Researcher: The target is a bacterial LysM peptidoglycan-binding domain-containing protein: MKPEKLKIFPEEGEEIEVLFNPNKIRIDKSFQWRSTPKPQSDVSQPQPTHGDATTLAIDELFFDTYEDRSSVREKTDLLFQLTVVNGELHRPPIVTLQWGSWTFDDFQWVLQRLSQTFTLFLDDGTPVRATLACTFQQWISNQEEAQRQNRQSSDVPKTHIVKRGETLSSIAGKEFKDPTLWRSIAQANDIDNPRHLAPGRILAIPTLKSRRSIPK

The starting design is a 69-residue minibinder: SEEEIERLEEEEDEAYEKAQKLWLKIAKALREAGDESKLSDEDQALLNELMSYMMEVRRIQREIEELRQ

This is the structural model for those sequences.
């Protein structure tokens, strides 16, 4: 049976499949804590500077195009482009990762750091072999971060974490039993483009007070 | 034939698995060296063996493609 390969799915563009599976994947979660000084009567309490900063690191991705006598950059630039601000998005692309059945908790990621080491060249200087190291940082929108901080309060409104394949209409159908009420969810979450509903996004589910007319 | 393609796919998977295992042995050394000429003779031999298995994989893939046409 053919082994499953690690795949990287950019929000735009082709999936990227590795040549060899990595021998390890390191996932780290960290907080940067700082004390908020309050003189005299308050105990300083550490606070994170950027919320949860989960990172995923892969130290050895191997690429080789020597037999083809073509530039290895045709393959490595697919990863390099993930570090470049996309003109339409005004940010680097978001990616998801999959290795067989492991979806990395359906987290969204951005490529935070890329190291490229080119190790073999043709006589004309064309690179044909490279080893890459990647660090991905979990993507959490500002709205999701605010909702995470508010969840320690007992008054946090109901939330829904978007799953792959869901739409605002399908979520409204589950939550309100009326898919046409998706606009209430979009408005509560400041969603301008309902077709770009990224998995892992946390949506506030508003409480609806109006009674429905009897359907026709 | 279907039987010949299945046999070739098994041979491809075996060659790939051997290349993958060799990659696990040398990946750190190649990254740290930055230049193949700085690898030890042992690591250079492992890299050459890895590349010979990858050539085998590509040969088999071409053969399968020809049989499917």
């Amino acid at each position: 049976m053919k082994p499953e390969k690690l795949k990287i799915f950019p929000e735009e563009g082709e999936e990227i499949e590795v040549l060899f599976n990595p021998n390890k994947i390191r996932i780290d979660k960290s907080f940067q804590w700082r004390s908020t000084p309050k003189p005299q009567s308050d105990v300083s309490q550490p606070q994170p500077t950027h919320g949860d900063a989960t990172t995923l690191a892969i130290d050895e991705l191997f690429f080789d195009t020597y037999e083809d006598r073509s530039s290895v950059r045709e393959k490595t630039d697919l990863l390099f482009q993930l570090t470049v601000v996309n003109g339409e998005l005004h940010r680097p692309p978001i990616v998801t990762l999959q290795w067989g059945s492991w979806t990395f908790d359906d987290f969204q990621w951005v490529l935070q750091r890329l190291s490229q080491t080119f190790t073999l060249f043709l006589d004309d200087g064309t690179p044909v072999r490279a080893t890459l190291a990647c660090t991905f940082q979990q993507w959490i929108s500002n709205q999701e971060e605010a909702q995470r901080q508010n969840r320690q309060s007992s008054d946090v409104p109901k939330t829904h974490i978007v799953k792959r394949g869901e739409t605002l209409s399908s979520i409204a159908g589950k939550e309100f039993k009326d898919p046409t009420l998706w606009r209430s969810i979009a408005q509560a979450n400041d969603i301008d483009n309902p077709r770009h509903l990224a998995p892992g996004r946390i949506l506030a589910i508003p409480t609806l007070k109006s009674r429905r007319s009897i359907p026709k | 034939s279907e039987e010949e393609i299945e046999r070739l796919e098994e041979e491809e998977d075996e060659a790939y698995e051997k290349a993958q295992k060799l990659w696990l042995k040398i990946a750190k050394a190649l990254r740290e060296a930055g230049d193949e000429s700085k690898l030890s003779d042992e690591d250079q031999a492992l890299l050459n063996e890895l590349m010979s298995y990858m050539m085998e994989v590509r040969r088999i893939q071409r053969e399968i493609e020809e049989l499917r046409q």

What does the site look like?

Modeller: The target offers hydrophobic Leu19 and Phe20 on a loop and Phe62 on a strand. Around them are polar Asn21 and Asn23, basic Lys2 and Arg129, and acidic Glu60, Asp64, Glu67 and Asp68. All structures here are computed, and the binding effects are predicted from them, not measured. Each variant is compared with the parent, the best design so far.

Researcher: Binder Trp23 and Leu30 sit in helix 1 and Met51 in helix 2, with no reliable starting pose to show their contacts. Give me a call on W23F+L30M+M51E: keep, cut, or indifferent?

Modeller: Cut; predicted binding worsens. The variant cannot be placed reliably either, so contacts offer no explanation.

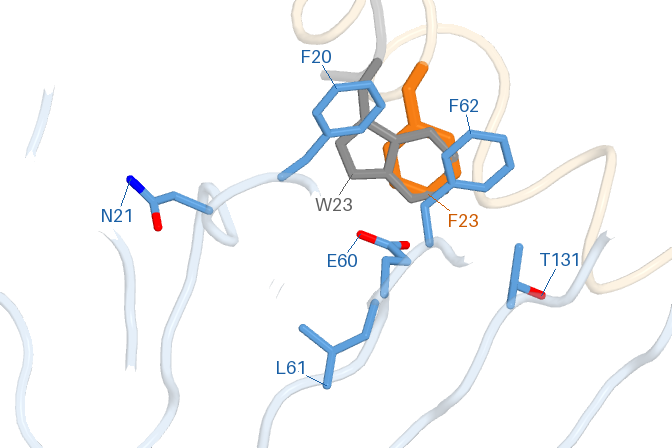
W23F is shown with the old side chain gray, the new one orange, and target residues including Phe20, Glu60 and Phe62 blue. Each close-up shows one of several predicted models, with close polar atoms joined by dashes; some don't hold up in repeat predictions, and the text doesn't count them.

Researcher: W23Y+L24Y+M51Y puts two tyrosines in helix 1 and one in helix 2 of the same unplaced parent. Which binds more strongly?

Modeller: The parent is predicted to. The pose remains uncertain, and no single tyrosine can be blamed.

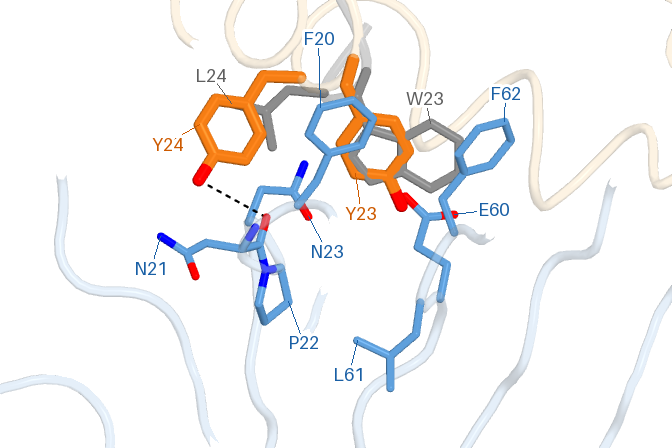
W23Y+L24Y is shown with target Phe20, Asn21, Asn23, Glu60 and Phe62.

Researcher: L30F alone changes helix 1, where Leu30 has no assignable contacts. Would dropping it mean missing a better binder?

Modeller: No, it is expected to bind about the same. Phe30 is modelled against target Phe62 and Thr119, but that brings no clear gain.

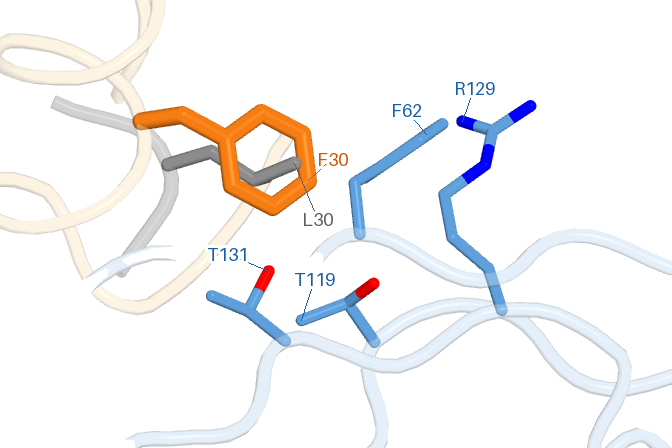
L30F is shown with target Phe62, Thr119, Arg129 and Thr131.

Researcher: The contacts of Leu24 in helix 1 are likewise unknown. Does L24N bind less well than the parent?

Modeller: No, it is predicted to bind better and becomes the parent. Asn24 rests against target Asn23 and makes a backbone hydrogen bond with it. A small polar residue probably suits this polar loop better than leucine.

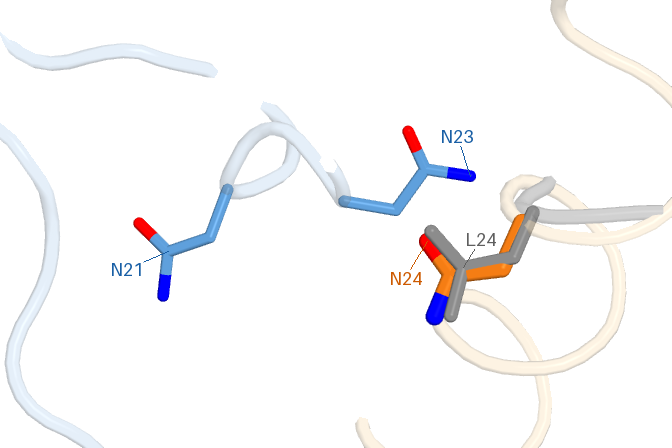
L24N is shown with target Asn21 and Asn23.

Researcher: Binder Leu30 now touches target Phe62, and Met55 in helix 2 touches target Glu67. What is the impact of L30F+M55W?

Modeller: Predicted binding strength is essentially unaffected, so the parent stays. Both rings keep those partners, while binder Glu36 loses its hydrogen bond and packing with target Thr119. The added bulk seems to buy nothing overall.

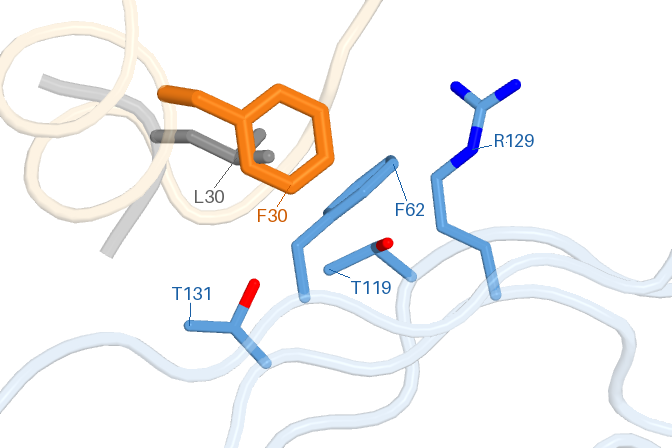
The L30F swap of this pair is shown with target Phe62, Thr119, Arg129 and Thr131.

Researcher: Arg31 in helix 1 touches target Asp59 and salt-bridges Glu60. In helix 2, Leu50 meets target Phe20 and Met55 target Glu67. I need a binder at least as good as the parent. Does R31V+L50M+M55Y clear that bar?

Modeller: Yes, it surpasses it in the predictions, and all three swaps carry forward. Val31 gives up the salt bridge and lies against target Glu60 and Thr131, Met50 reaches both target Phe20 and Phe62, and Tyr55 stays on target Glu67. Binder Arg58 switches its salt bridge from target Asp68 to Asp64, and binder Arg62 gains one with target Glu67. Spanning both rings may help, though the swaps are not separated here.

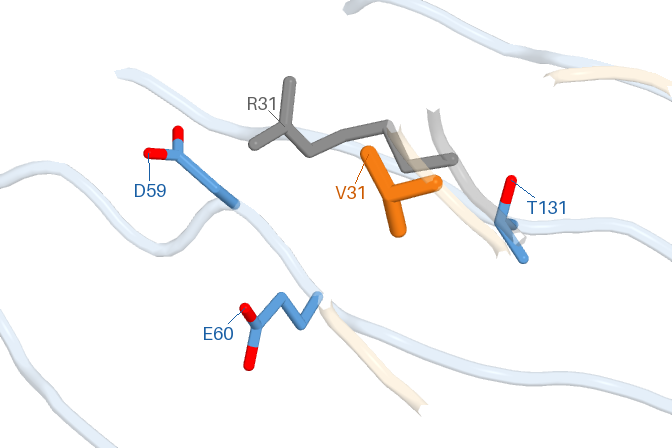
R31V is shown with target Asp59, Glu60 and Thr131.

Researcher: M50I replaces the methionine spanning target Phe20 and Phe62. Keep, cut, or indifferent?

Modeller: Cut; modelled binding worsens. Ile50 reaches only target Phe20, and binder Trp23 and Ala27 lose target Glu60. Leucine also missed the second ring, which suggests that methionine's longer, flexible chain is useful here.

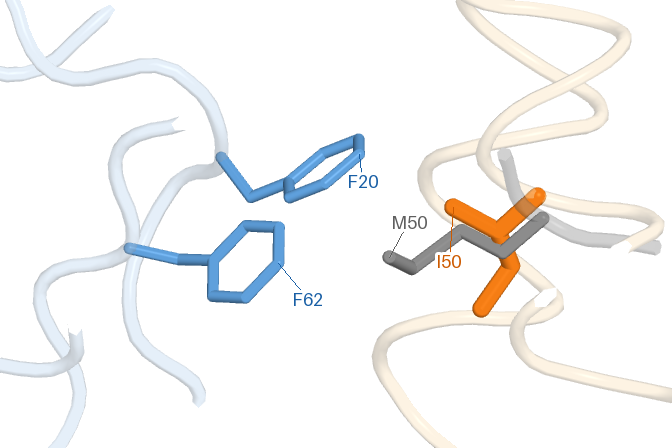
M50I is shown with target Phe20 and Phe62.

Researcher: Val57 in helix 2 makes no lasting contact with the target. Rank V57S against the parent.

Modeller: The variant appears stronger in the predictions and becomes the parent. Ser57 has no steady partner either. Elsewhere, binder Tyr16 gains target Lys2 and binder Tyr55 gains target Asp64, while binder Arg62 loses its bridge to target Glu67. The effect is presumably indirect; the contacts do not clearly explain it.

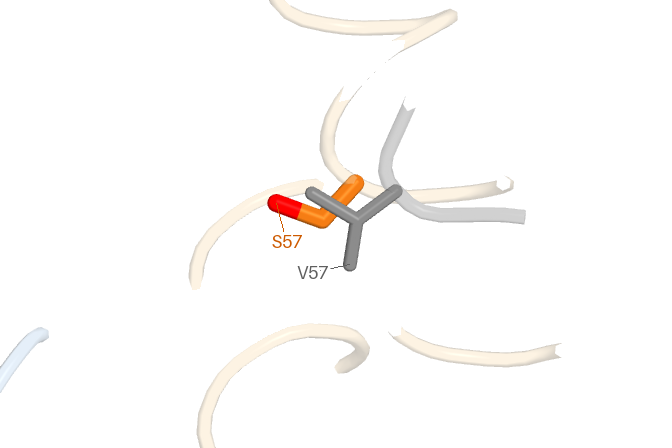
V57S is shown with no target residue close enough to draw.

Researcher: In helix 1, Glu12 salt-bridges target Lys2, Gln20 touches target Phe20 and hydrogen-bonds to the backbone of Asn21, and Leu30 meets target Phe62 and Thr131. Would dropping E12I+Q20K+L30I mean missing a better binder?

Modeller: No, drop it; predicted binding declines steeply. Lys20 keeps glutamine's contacts and adds a hydrogen bond to target Asn23, but Ile12 loses the salt bridge and Ile30 only grazes target Thr117's strand neighbour Thr119, and Thr131. Binder Asp13 and Tyr16 also leave target Lys2. Losses toward both ends of the helix probably outweigh the gains.

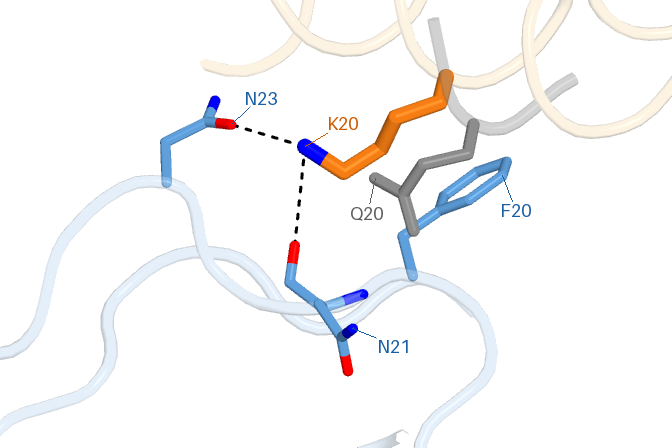
Q20K is shown with target Phe20, Asn21 and Asn23.

Researcher: Asp13 in helix 1 lies against target Lys2. Does D13E bind less well than the parent?

Modeller: No, just as well by prediction, and the parent stays. Glu13 touches target Met1 and Lys2 and hydrogen-bonds to their backbone. Bonds to a possibly mobile chain end may be worth little.

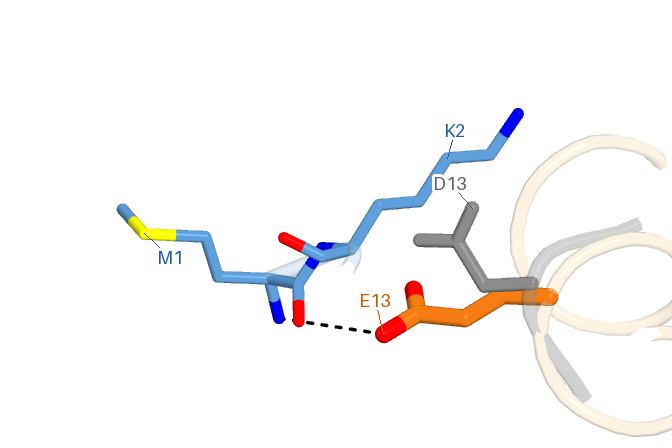
D13E is shown with target Met1 and Lys2.

Researcher: Glu17 in helix 1 hydrogen-bonds to the backbone of target Met1. Arg58 in helix 2 salt-bridges target Asp64 and bonds to its backbone. What does E17V+R58F do to binding?

Modeller: Computed binding strength increases, and both swaps carry forward. Val17 only brushes target Met1 and Pro3, while Phe58 settles on target Leu19, which binder Met54 leaves. Binder Arg62 regains target Glu67. Covering a hydrophobic leucine with a ring plausibly repays the lost polar bonds, but neither swap is tested alone.

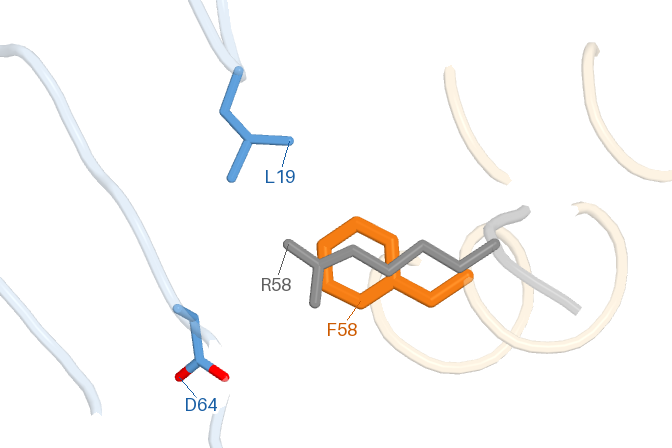
R58F is shown with target Leu19 and Asp64.

Researcher: Met54 in helix 2 sits against target Phe20, Phe62 and Asp64. Is M54E at least as good as the parent?

Modeller: No, it is predicted to fall far short. The pose shifts, Glu54 touches only target Leu19, binder Phe58 loses that leucine, and binder Arg62 loses its bridges to target Glu67 and Asp68. A carboxylate is probably costly to bury beside aromatic rings and an aspartate.

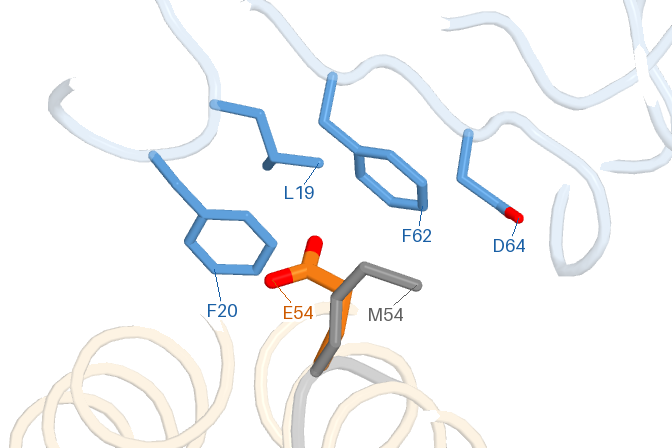
M54E is shown with target Leu19, Phe20, Phe62 and Asp64.

Researcher: Ala27 in helix 1 touches target Glu60. Binder Tyr55 hydrogen-bonds to target Asp64 and Arg129 and lies along Tyr66 and Glu67. What is your call on A27E+Y55R?

Modeller: Cut; predicted binding is much worse. Glu27 hydrogen-bonds to target Asn23 but sits against acidic Glu60. Arg55 salt-bridges target Glu67 but loses tyrosine's other partners. Charge repulsion, the lost network, or both could be responsible.

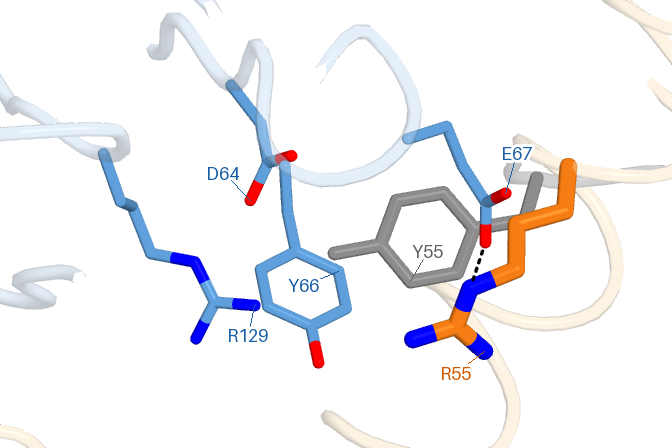
Y55R is shown with target Asp64, Tyr66, Glu67 and Arg129.

Researcher: Gly34, in the binder's loop, just skims target Thr117 and Thr119. Which binds more strongly, G34S or the parent?

Modeller: Neither; they look equivalent as modelled, so glycine stays. Serine makes the same faint contacts, suggesting that this position is peripheral.

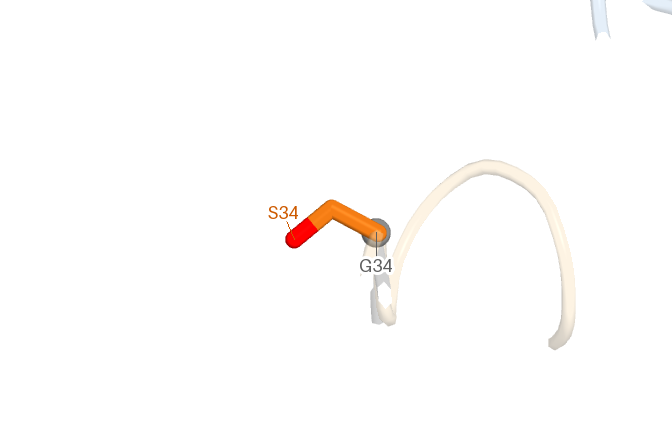
G34S is shown with no target residue near enough to draw.

Researcher: In helix 2, Leu47 and Glu56 have no steady partners, while Met51 touches target Phe62 and Arg129. Would dropping L47Y+M51L+E56R mean missing a better binder?

Modeller: Yes, keep it as the new parent; it is predicted to bind better. Tyr47 reaches target Phe62 and hydrogen-bonds to Arg129, Leu51 keeps methionine's partners, and Arg56 finds none. Tyrosine's ring and hydroxyl offer a plausible explanation, though the gain belongs to the set.

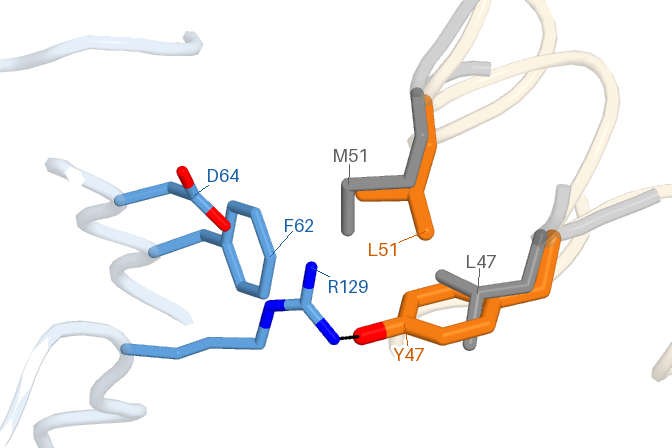
L47Y+M51L is shown with target Phe62, Asp64 and Arg129.

Researcher: Binder Leu51 now rests on target Phe62 and Arg129. Does L51D bind less well than the parent?

Modeller: Yes, less well by prediction. Asp51 salt-bridges target Arg129 but leaves Phe62. Binder Leu30 loses that ring too, and binder Met50 loses target Phe20. Hydrophobic cover seems worth more here than a charge pair.

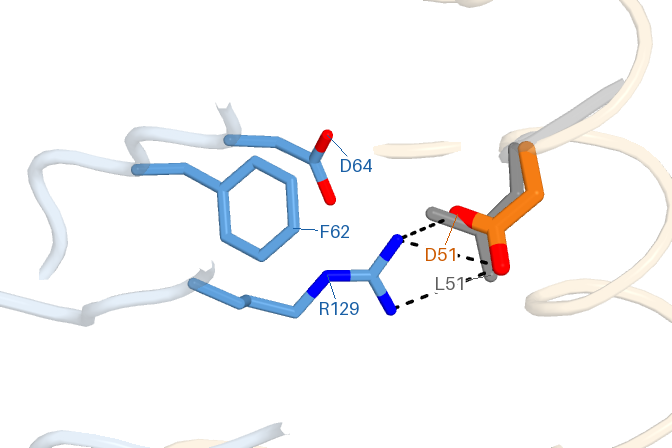
L51D is shown with target Phe62, Asp64 and Arg129.

Researcher: Binder Ala27 touches target Glu60, binder Leu51 touches target Phe62 and Arg129, and Arg59 in helix 2 salt-bridges target Glu67. What is the impact of A27V+L51I+R59Y?

Modeller: Predicted binding strength decreases sharply. Val27 keeps target Glu60, but Ile51 loses target Arg129, Tyr59 has no lasting contact, and binder Leu30 leaves target Phe62. The missing salt bridge may matter, as may adding two beta-branched residues, which tend to suit helices less well.

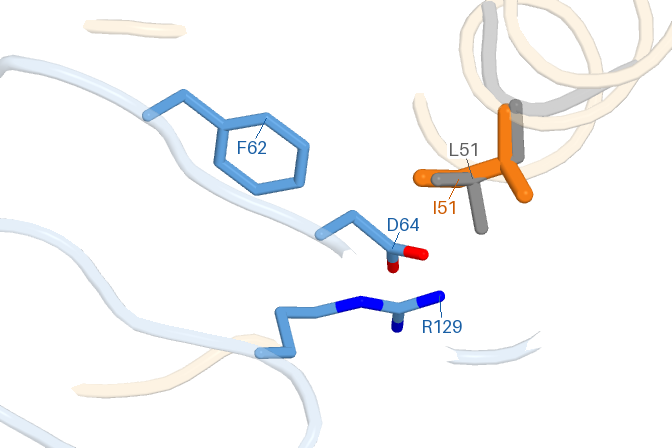
L51I is shown with target Phe62, Asp64 and Arg129.

Researcher: Binder Trp23 covers target Phe20, Glu60 and Phe62. Binder Tyr47 and Tyr55 both hydrogen-bond to target Arg129, the former also meeting target Phe62 and the latter Asp64, Tyr66 and Glu67. Does W23Y+Y47L+Y55D at least match the parent?

Modeller: No, its predicted binding falls far short. Tyr23 keeps tryptophan's partners and bonds to the backbone of target Glu60. However, Leu47 hardly reaches target Arg129, and Asp55 brings negative charge close to target Asp64 and Glu67. Repulsion and the lost tyrosine contacts are the likely causes.

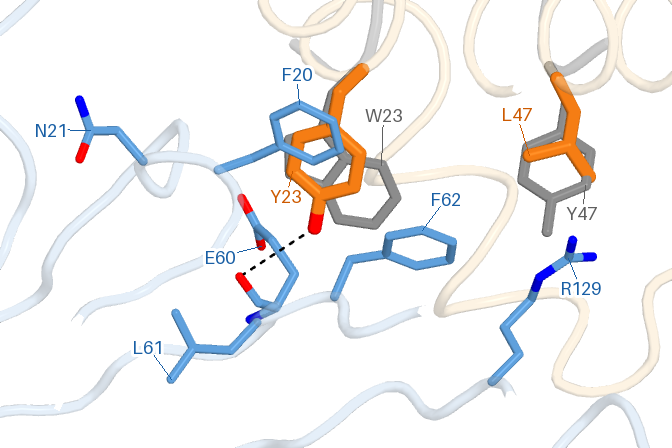
W23Y+Y47L is shown with target Phe20, Glu60, Phe62 and Arg129.

Researcher: Which design comes out best overall?

Modeller: The one carrying E17V+L24N+R31V+L47Y+L50M+M51L+M55Y+E56R+V57S+R58F. It has a confidently modelled interface and is predicted to bind far better than the start.

Its sequence is: SEEEIERLEEEEDEAYVKAQKLWNKIAKALVEAGDESKLSDEDQALYNEMLSYMYRSFRIQREIEELRQ

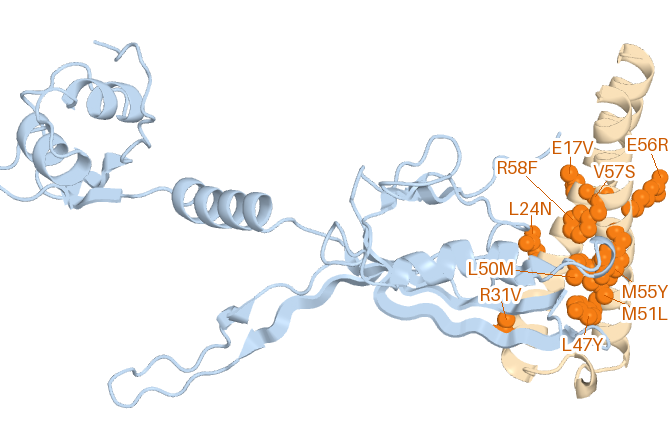
The final complex is shown with the target pale blue, the binder pale orange, and side chains that differ from the start as orange spheres.

Researcher: So what does this target want from a binder?

Modeller: The predictions favor a hydrophobic cover over target Phe20 and Phe62, supplied by binder Trp23, Leu30, Tyr47, Met50, Leu51 and Met54. Single swaps support methionine over isoleucine at 50, and nonpolar over acidic side chains at 51 and 54. Binder Phe58 extends the cover to target Leu19.

Around that core, they favor matched polar groups: binder Asn24 at target Asn23, and binder tyrosines at 47 and 55 bonding to target Arg129, the latter also to Asp64. Binder Tyr16 and Gln20 bond to the backbone of the target's loop. At the edges, binder Glu12 and Glu36 pair with target Lys2 and Arg129, while binder Arg59 and Arg62 face the target's acidic helix.

They disfavor acids in the core, and variants with an acid beside target Glu60 or Asp64 fare poorly. So do the combinations that enlarge binder Ala27 or remove its Glu12, Tyr55 or Arg59, although those swaps are never isolated. In these models, a new hydrogen bond or salt bridge seldom makes up for lost packing on the target's aromatic rings.